Nanobody variants against a prophage protein

The target is a prophage protein, or one domain of it: MNKKQLAILEKAWDAQISCALKEQALPIIQTKSKIARQLCDDGFLNEVEITHQMVTFKGYEINHHGIAAYCSHLPDDVDIDEMEREMKQ

The starting nanobody, numbered sequentially rather than by an antibody scheme: EVQLVESGGGLVQPGGSLRLSCAASGFTFSTFYMAWYRQAPGKGRELVAGINPGGGARYADSVKGRFTISRDNAKNTLYLQMNSLRPEDTAVYYCAAVDLPPYYPGPLKGYWGQGTLVTVSS

In silico complex, binder last:
């Protein structure tokens, strides 16, 4: 799994976490990314429609396969933000 | 019943260190995502550090290299080691726990602790 795929999974993971902690209303990301579409087709994201306050939102929700894939690519001693900084240099 | 109890906050001088603890009960600690958040006066709550059930950790840019999150699954305790503290780190620090459903879609369930105050001041 490449860095762009992991970044999208991370954002979807953060949306779920923030929603679970009541820091965000919806557990989804809204994106037109082809990478997100591919992750959905590969079974790591679910395309969902969520009705909130009588408004329907479309987006991607990370599923348990996506969570497992994301967590398996983060070794215990690796700082993802540090990796991203190193790669941007 | 899920309970998260933070401790270890206090007053410390700039450059000092503190270790926060979060004692957890009422759930299977080893399977939960655990995190520390903080809220400074007049600001929103922000992620400080999070740790996956398998031990993978991530950090806010503002604390990288200074703070270390860890978990002891045998003691059901989450830790935050805070080094090189700055006045900007002054905040109420909250322990958070999120249940990870294993095999079906559905909303995750999350829980907050009551918070522990950290003041970094001369």
């Amino acid at each position: 799994m490449n860095k762009k795929q992991l970044a999208i999974l991370e954002k979807a993971w953060d949306a779920q976490i923030s929603c679970a902690l009541k820091e965000q209303a919806l557990p989804i990301i809204q994106t037109k990314s082809k990478i997100a579409r591919q992750l959905c087709d590969d079974g790591f994201l679910n395309e969902v429609e969520i009705t909130h306050q009588m408004v329907t939102f479309k987006g991607y929700e990370i599923n348990h396969h996506g969570i497992a894939a994301y967590c398996s690519h983060l070794p215990d001693d690796v700082d993802i933000d540090e990796m991203e900084r190193e790669m941007k240099q | 019943e899920v309970q998260l109890v933070e401790s270890g906050g206090g007053l410390v001088q700039p450059g000092g260190s503190l270790r926060l603890s979060c004692a957890a009960s009422g759930f299977t600690f080893s399977t939960f995502y655990m995190a520390w958040y903080r809220q400074a006066p007049g600001k929103g709550r922000e992620l400080v550090a999070g740790i996956n059930p398998g031990g993978g950790a991530r950090y806010a840019d503002s604390v990288k290299g200074r703070f270390t999150i860890s978990r002891d699954n045998a003691k059901n305790t989450l830790y935050l080691q805070m080094n090189s503290l700055r006045p900007e780190d002054t905040a109420v620090y909250y322990c958070a726990a999120v249940d990870l459903p294993p095999y079906y879609p559905g909303p995750l369930k999350g829980y907050w602790g009551q918070g522990t105050l950290v003041t970094v001041s001369s």

Every structure and change in binding described here is computed, not measured.

Q: Trial 1 makes the swap L100I in the nanobody's CDR3. How does it compare with the start?

A: Predicted binding is improved, and this variant becomes the current lead. Both leucine and isoleucine rest against target W13, so the contacts alone do not explain the gain. Branching closer to the backbone may fit the tryptophan ring better.

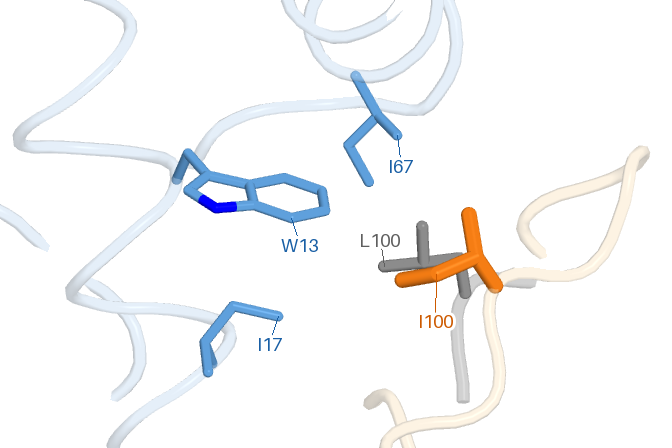
L100I, with the old side chain in gray, the new one in orange, and target W13, I17 and I67 in blue. Dashes in these pictures mark polar contacts in a single prediction; the text goes by what most predictions agree on, which may be fewer bonds.

Q: What does the CDR3 swap L108T do in trial 2?

A: It lowers predicted affinity. L108 lies against target Q16, whereas threonine finds no lasting partner. The nanobody shifts, losing the salt bridge from its R58 to target E10 and the contact of its V98 with target A20. Threonine is probably too short to fill leucine's place.

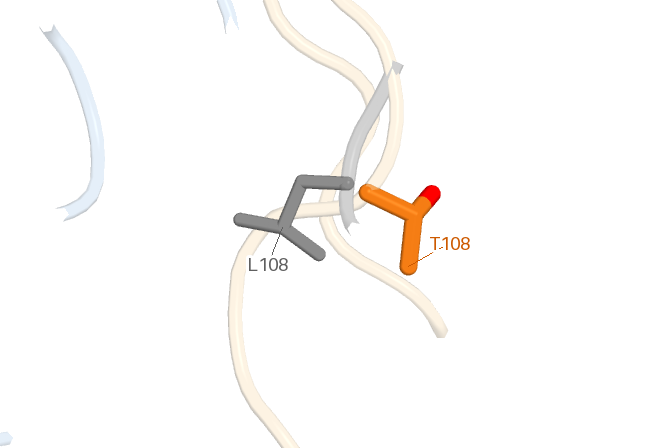
The swap L108T, with no target residue near enough to draw.

Q: Trial 3 pairs R58K in CDR2 with L108E. What follows?

A: The pair is strongly disfavored by the calculation. R58 forms salt bridges with target E10 and D14, but lysine keeps only the one to D14, perhaps because it lacks arginine's broad guanidinium group. E108 touches target Q16 and A20, placing a charge where a hydrocarbon was. The pose also moves, and binder V98 parts from target I17 and A20. Either swap could be responsible.

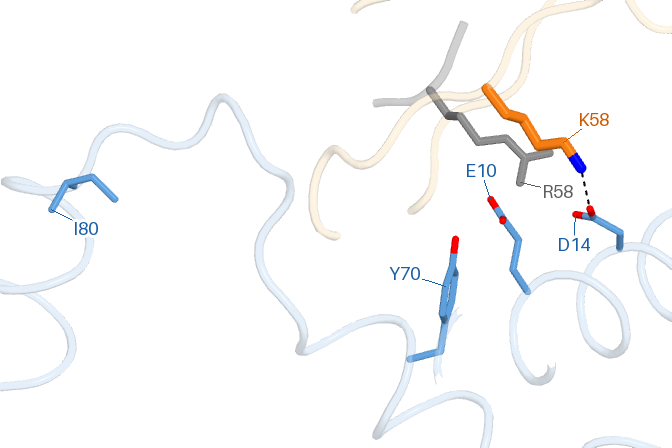
R58K beside target E10, D14, Y70 and I80.

Q: How do Y33V in CDR1 and Y104T in CDR3 fare in trial 4?

A: Predicted binding is greatly reduced. In the current lead, Y33 covers target W13 and I17, while Y104 hydrogen-bonds to target Q16 and E61. The variant cannot be placed reliably on the target, so its contacts are unknown. These smaller side chains plausibly fall short of the surfaces the tyrosines reach.

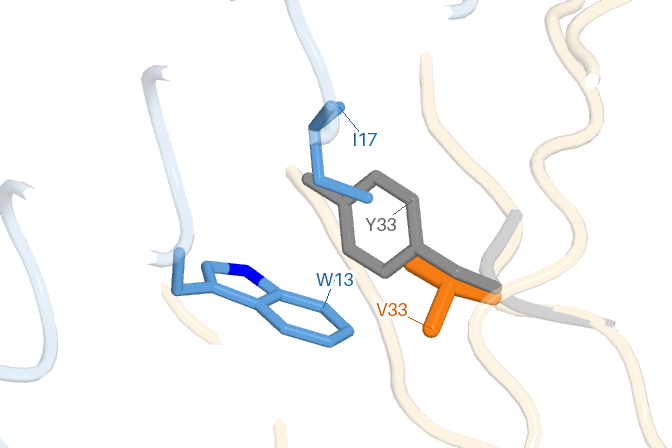
Y33V with target W13 and I17.

Q: Trial 5 combines N52M in CDR2 with V98H in CDR3. What is the effect?

A: The combination is predicted to be highly deleterious. N52 ordinarily meets target C71, and V98 sits among target I17, A20 and L21. No dependable pose emerges for the variant. A larger, polar histidine seems ill suited to that nonpolar patch, though its effect cannot be separated from the methionine's.

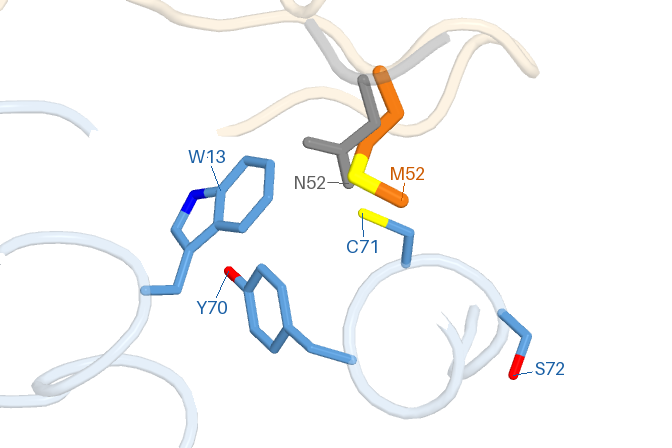
N52M near target W13, Y70, C71 and S72.

Q: What comes of L108M in trial 6?

A: Predicted binding is essentially unchanged, and the current lead keeps L108. Methionine leans on target Q16 as leucine does, although the pose adjusts and binder V98 loses touch with target A20. Another long, nonpolar side chain appears to be an adequate substitute.

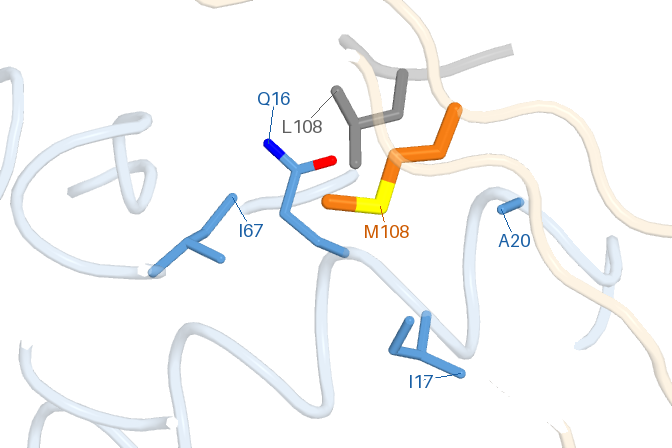
L108M with target Q16, I17, A20 and I67.

Q: Trial 7 introduces Y33K and Y104A. How does the calculation respond?

A: Predicted affinity is far lower, and the variant has no trustworthy pose. Lysine puts a charge where a ring lay on the hydrophobic target residues W13 and I17, and alanine cannot make Y104's hydrogen bonds to target Q16 and E61. Both changes may contribute.

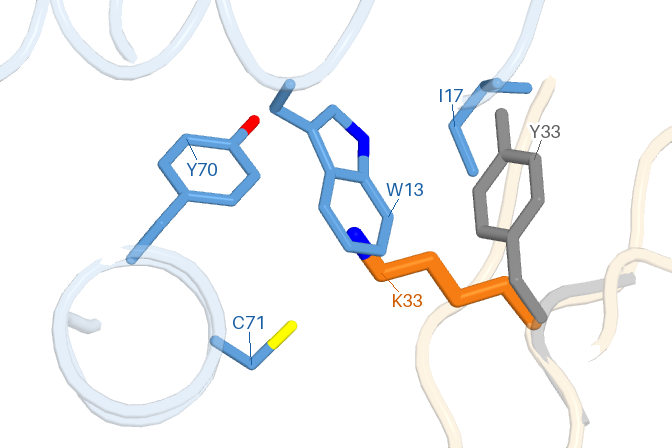
Y33K near target W13, I17, Y70 and C71.

Q: In trial 8, what does A96K do at the base of CDR3?

A: This swap alone sharply reduces predicted binding. The methyl group of A96 nestles against target L21, which binder Y37, V98 and W112 also surround. With lysine, no convincing complex is found. The likely reason is that this snug, nonpolar site has no room for a long, charged side chain.

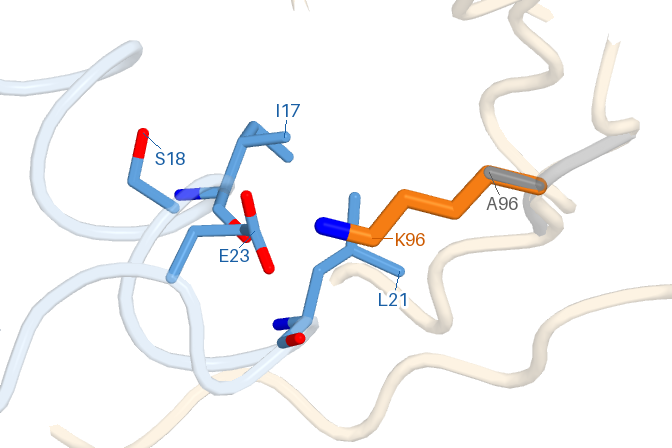
A96K with target I17, S18, L21 and E23.

Q: Trial 9 tries Y33W with Y104G. Where does it stand?

A: It is disfavored by the calculation. W33 still contacts target W13 and I17 in an altered pose, while G104 gives up the hydrogen bonds to target Q16 and E61 and only grazes target H64. The penalty is smaller than in trials 4 and 7, which suggests value in a ring at binder position 33, though position 104 differs too.

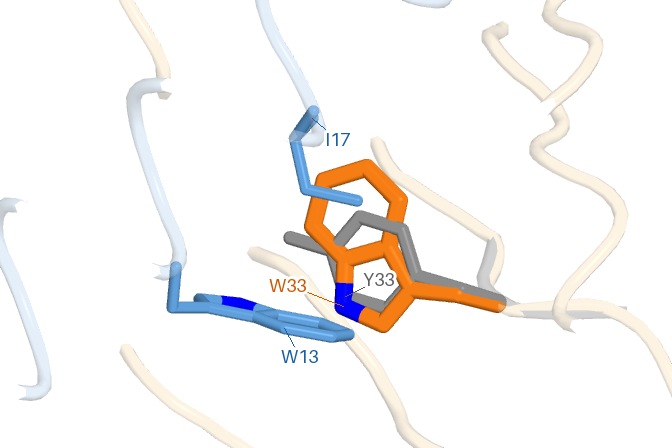
Y33W beside target W13 and I17.

Q: What about Y33F by itself, in trial 10?

A: Predicted affinity is lower. Phenylalanine retains the packing against target W13 and I17, and the backbone of binder P101 even gains a hydrogen bond to target H64. The contacts do not account for the loss, but the isolated swap implies that the tyrosine hydroxyl matters.

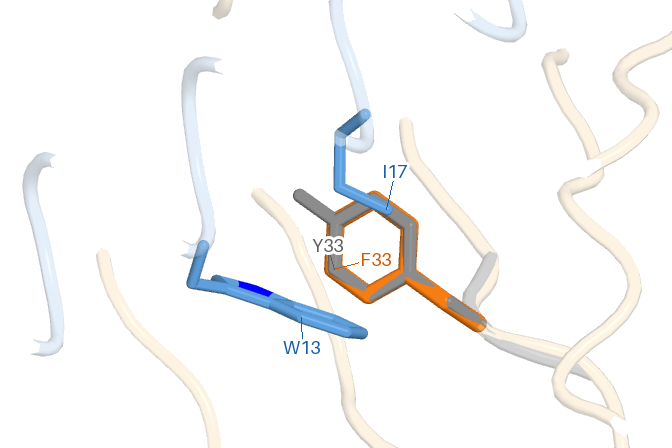
Y33F with target W13 and I17.

Q: Trial 11 adds a carbon to a side chain with V98I. What is the result?

A: The swap is predicted to be deleterious. Isoleucine touches target I17, A20 and L21 just as valine does, but the nanobody sits differently. Valine may already fill the space, so that extra bulk nudges the partners out of register.

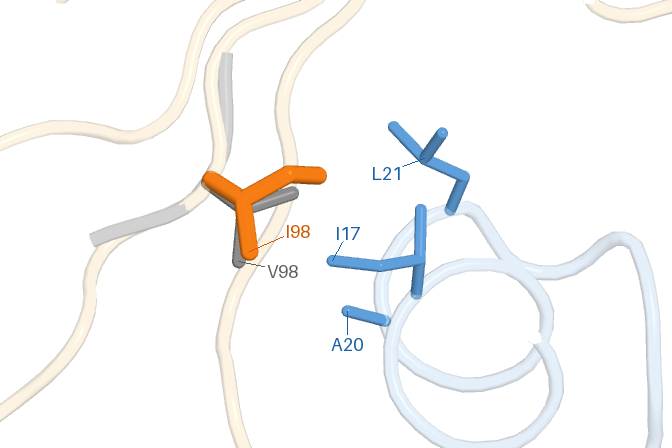
V98I among target I17, A20 and L21.

Q: How do N52S and Y104F perform together in trial 12?

A: Predicted affinity is higher, and both swaps join L100I in the current lead. Serine keeps asparagine's contact with target C71. Phenylalanine loses the hydrogen bonds to target Q16 and E61 and has no consistent contact of its own. As the pose shifts, binder A57 gains a backbone-to-backbone hydrogen bond with target P75. That bond may underlie the gain, but neither swap can be credited alone. Y104's hydrogen bonds are evidently dispensable in this setting.

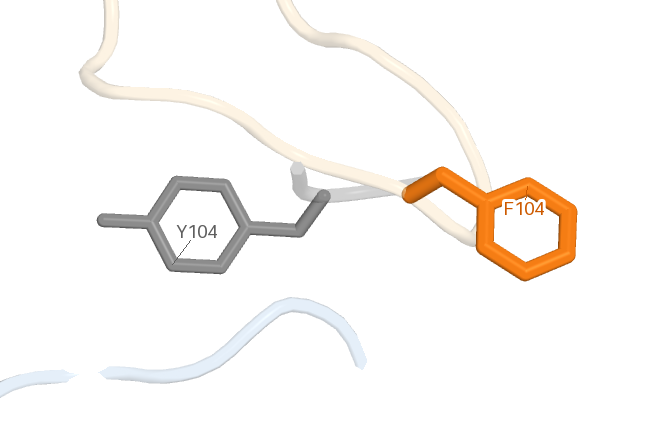
The swap Y104F, with no target residue near enough to draw.

Q: Trial 13 brings A57T in CDR2 and L108F. What changes?

A: The pair is predicted to be about neutral and is not carried forward. T57 keeps the backbone bond to target P75 and adds a side-chain hydrogen bond to that residue's backbone. F108 reaches beyond target Q16 to I17 and I67, and the backbone of binder P101 bonds to target H64. However, binder S52 leaves target C71 and binder V98 leaves target A20, so gains and losses may cancel.

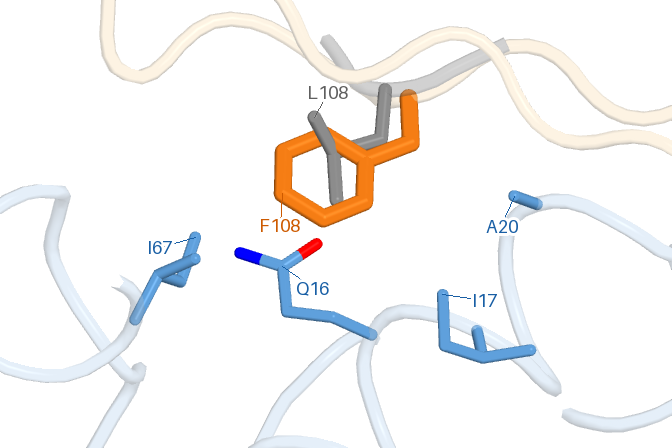
L108F with target Q16, I17, A20 and I67.

Q: What happens with R58E in trial 14?

A: Predicted binding is much reduced. In the current lead, R58 pairs with target E10 and D14 and hydrogen-bonds to target Y70. Glutamate merely brushes target W13 and Y70, and the displaced nanobody also loses the salt bridge from its framework R45 to target E23. Repulsion from the acidic patch is the natural inference, and trial 3 is consistent with a need to engage that patch fully.

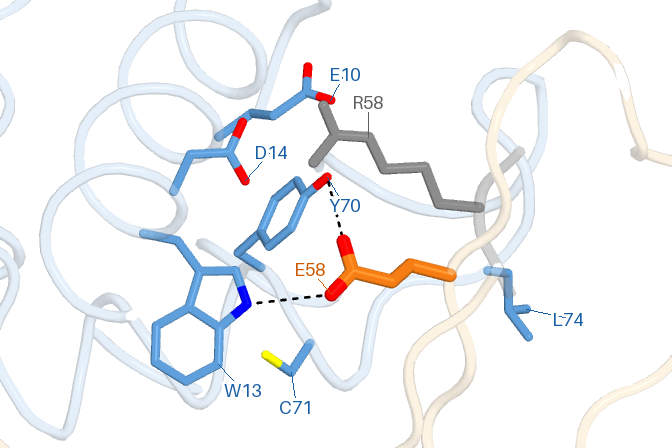
R58E near target E10, W13, D14 and Y70.

Q: Trial 15 makes the swaps A57V and I100F. How does it compare?

A: The calculation disfavors it. V57 preserves the backbone bond to target P75 and adds packing against target P75 and D77, while F100 extends from target W13 to I67 and C71. Elsewhere, binder R45 loses target E23, and binder V98 loses target I17 and A20. Added bulk in one area may loosen the fit in another, though which swap does so is unresolved.

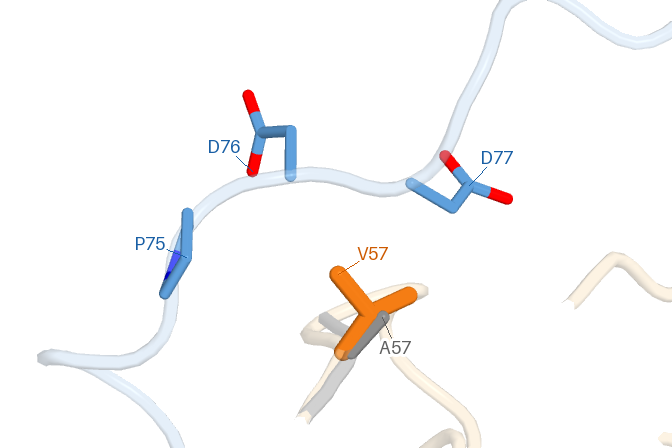
A57V beside target P75, D76 and D77.

Q: What do the CDR3 swaps A97Y and L108N yield in trial 16?

A: Predicted affinity is far lower, with no reliable placement on the target. In the current lead, A97 makes only glancing contact with target L21, and L108 rests on target Q16. Tyrosine might disturb the base of the loop, or asparagine might serve poorly at 108, as the polar threonine does.

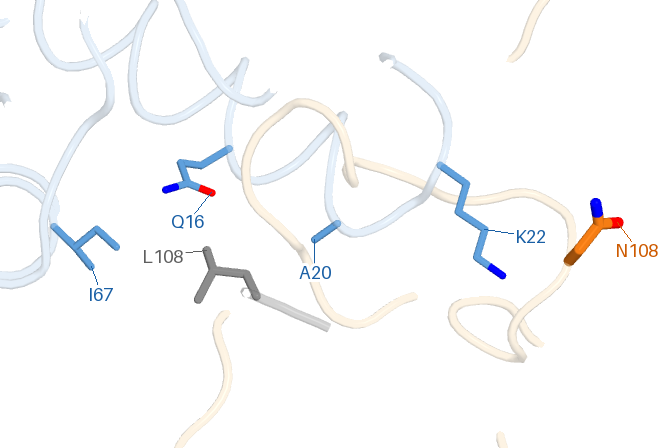
L108N with target Q16, A20, K22 and I67.

Q: Trial 17 couples S52F with P105S in CDR3. What is the outcome?

A: Predicted binding is about unchanged, so the current lead stands. Where serine meets only target C71, F52 also touches target W13, I67, Y70 and L74. P105 has no stable partner, and S105 just skims target E61. Binder L108 gains contact with target W13. The contacts do not reveal why this broader packing brings no net benefit.

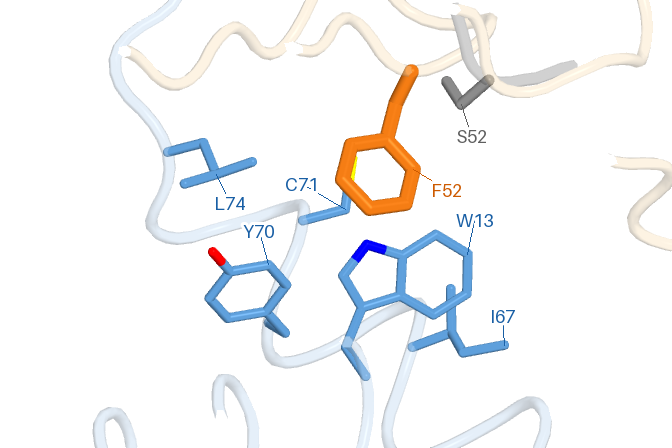
S52F among target W13, I67, Y70, C71 and L74.

The best design overall is that of trial 12, which carries N52S, L100I and Y104F. Its predicted affinity is far higher than the start's, and its interface is modelled with moderate confidence.

Its sequence: EVQLVESGGGLVQPGGSLRLSCAASGFTFSTFYMAWYRQAPGKGRELVAGISPGGGARYADSVKGRFTISRDNAKNTLYLQMNSLRPEDTAVYYCAAVDIPPYFPGPLKGYWGQGTLVTVSS

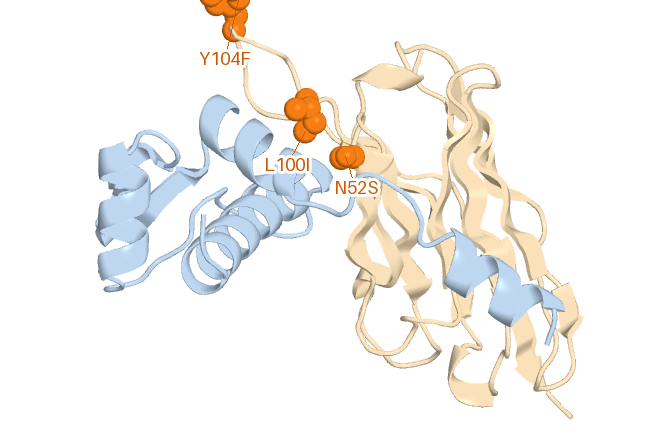
The final complex, with the target in pale blue, the nanobody in pale orange, and the side chains from N52S, L100I and Y104F as orange spheres.

Against this target, the predictions favor a close nonpolar fit along the helix bearing W13, I17, A20 and L21. Target W13 and I17 are best served by tyrosine at binder position 33, and W13 by isoleucine rather than leucine at 100. Around target L21, the binder does best with a small A96 and a compact V98, flanked by framework Y37 and W112. At binder position 108, next to target Q16, a sizeable nonpolar side chain such as leucine or methionine is preferred.

The favored polar anchor is arginine at binder position 58, facing target E10 and D14. It is accompanied by a salt bridge from binder R45 to target E23, and by backbone hydrogen bonds from binder G110 and A57 to target A20 and P75, respectively. Binder S52 and F104 are favored as a pair.

The predictions argue against a negative charge at binder position 58, a long charged residue at 96, extra bulk at 98, short polar residues at 108, and replacing Y33. They also give no automatic reward for added contacts: the variants that spread larger side chains over more of the target at best match the current lead.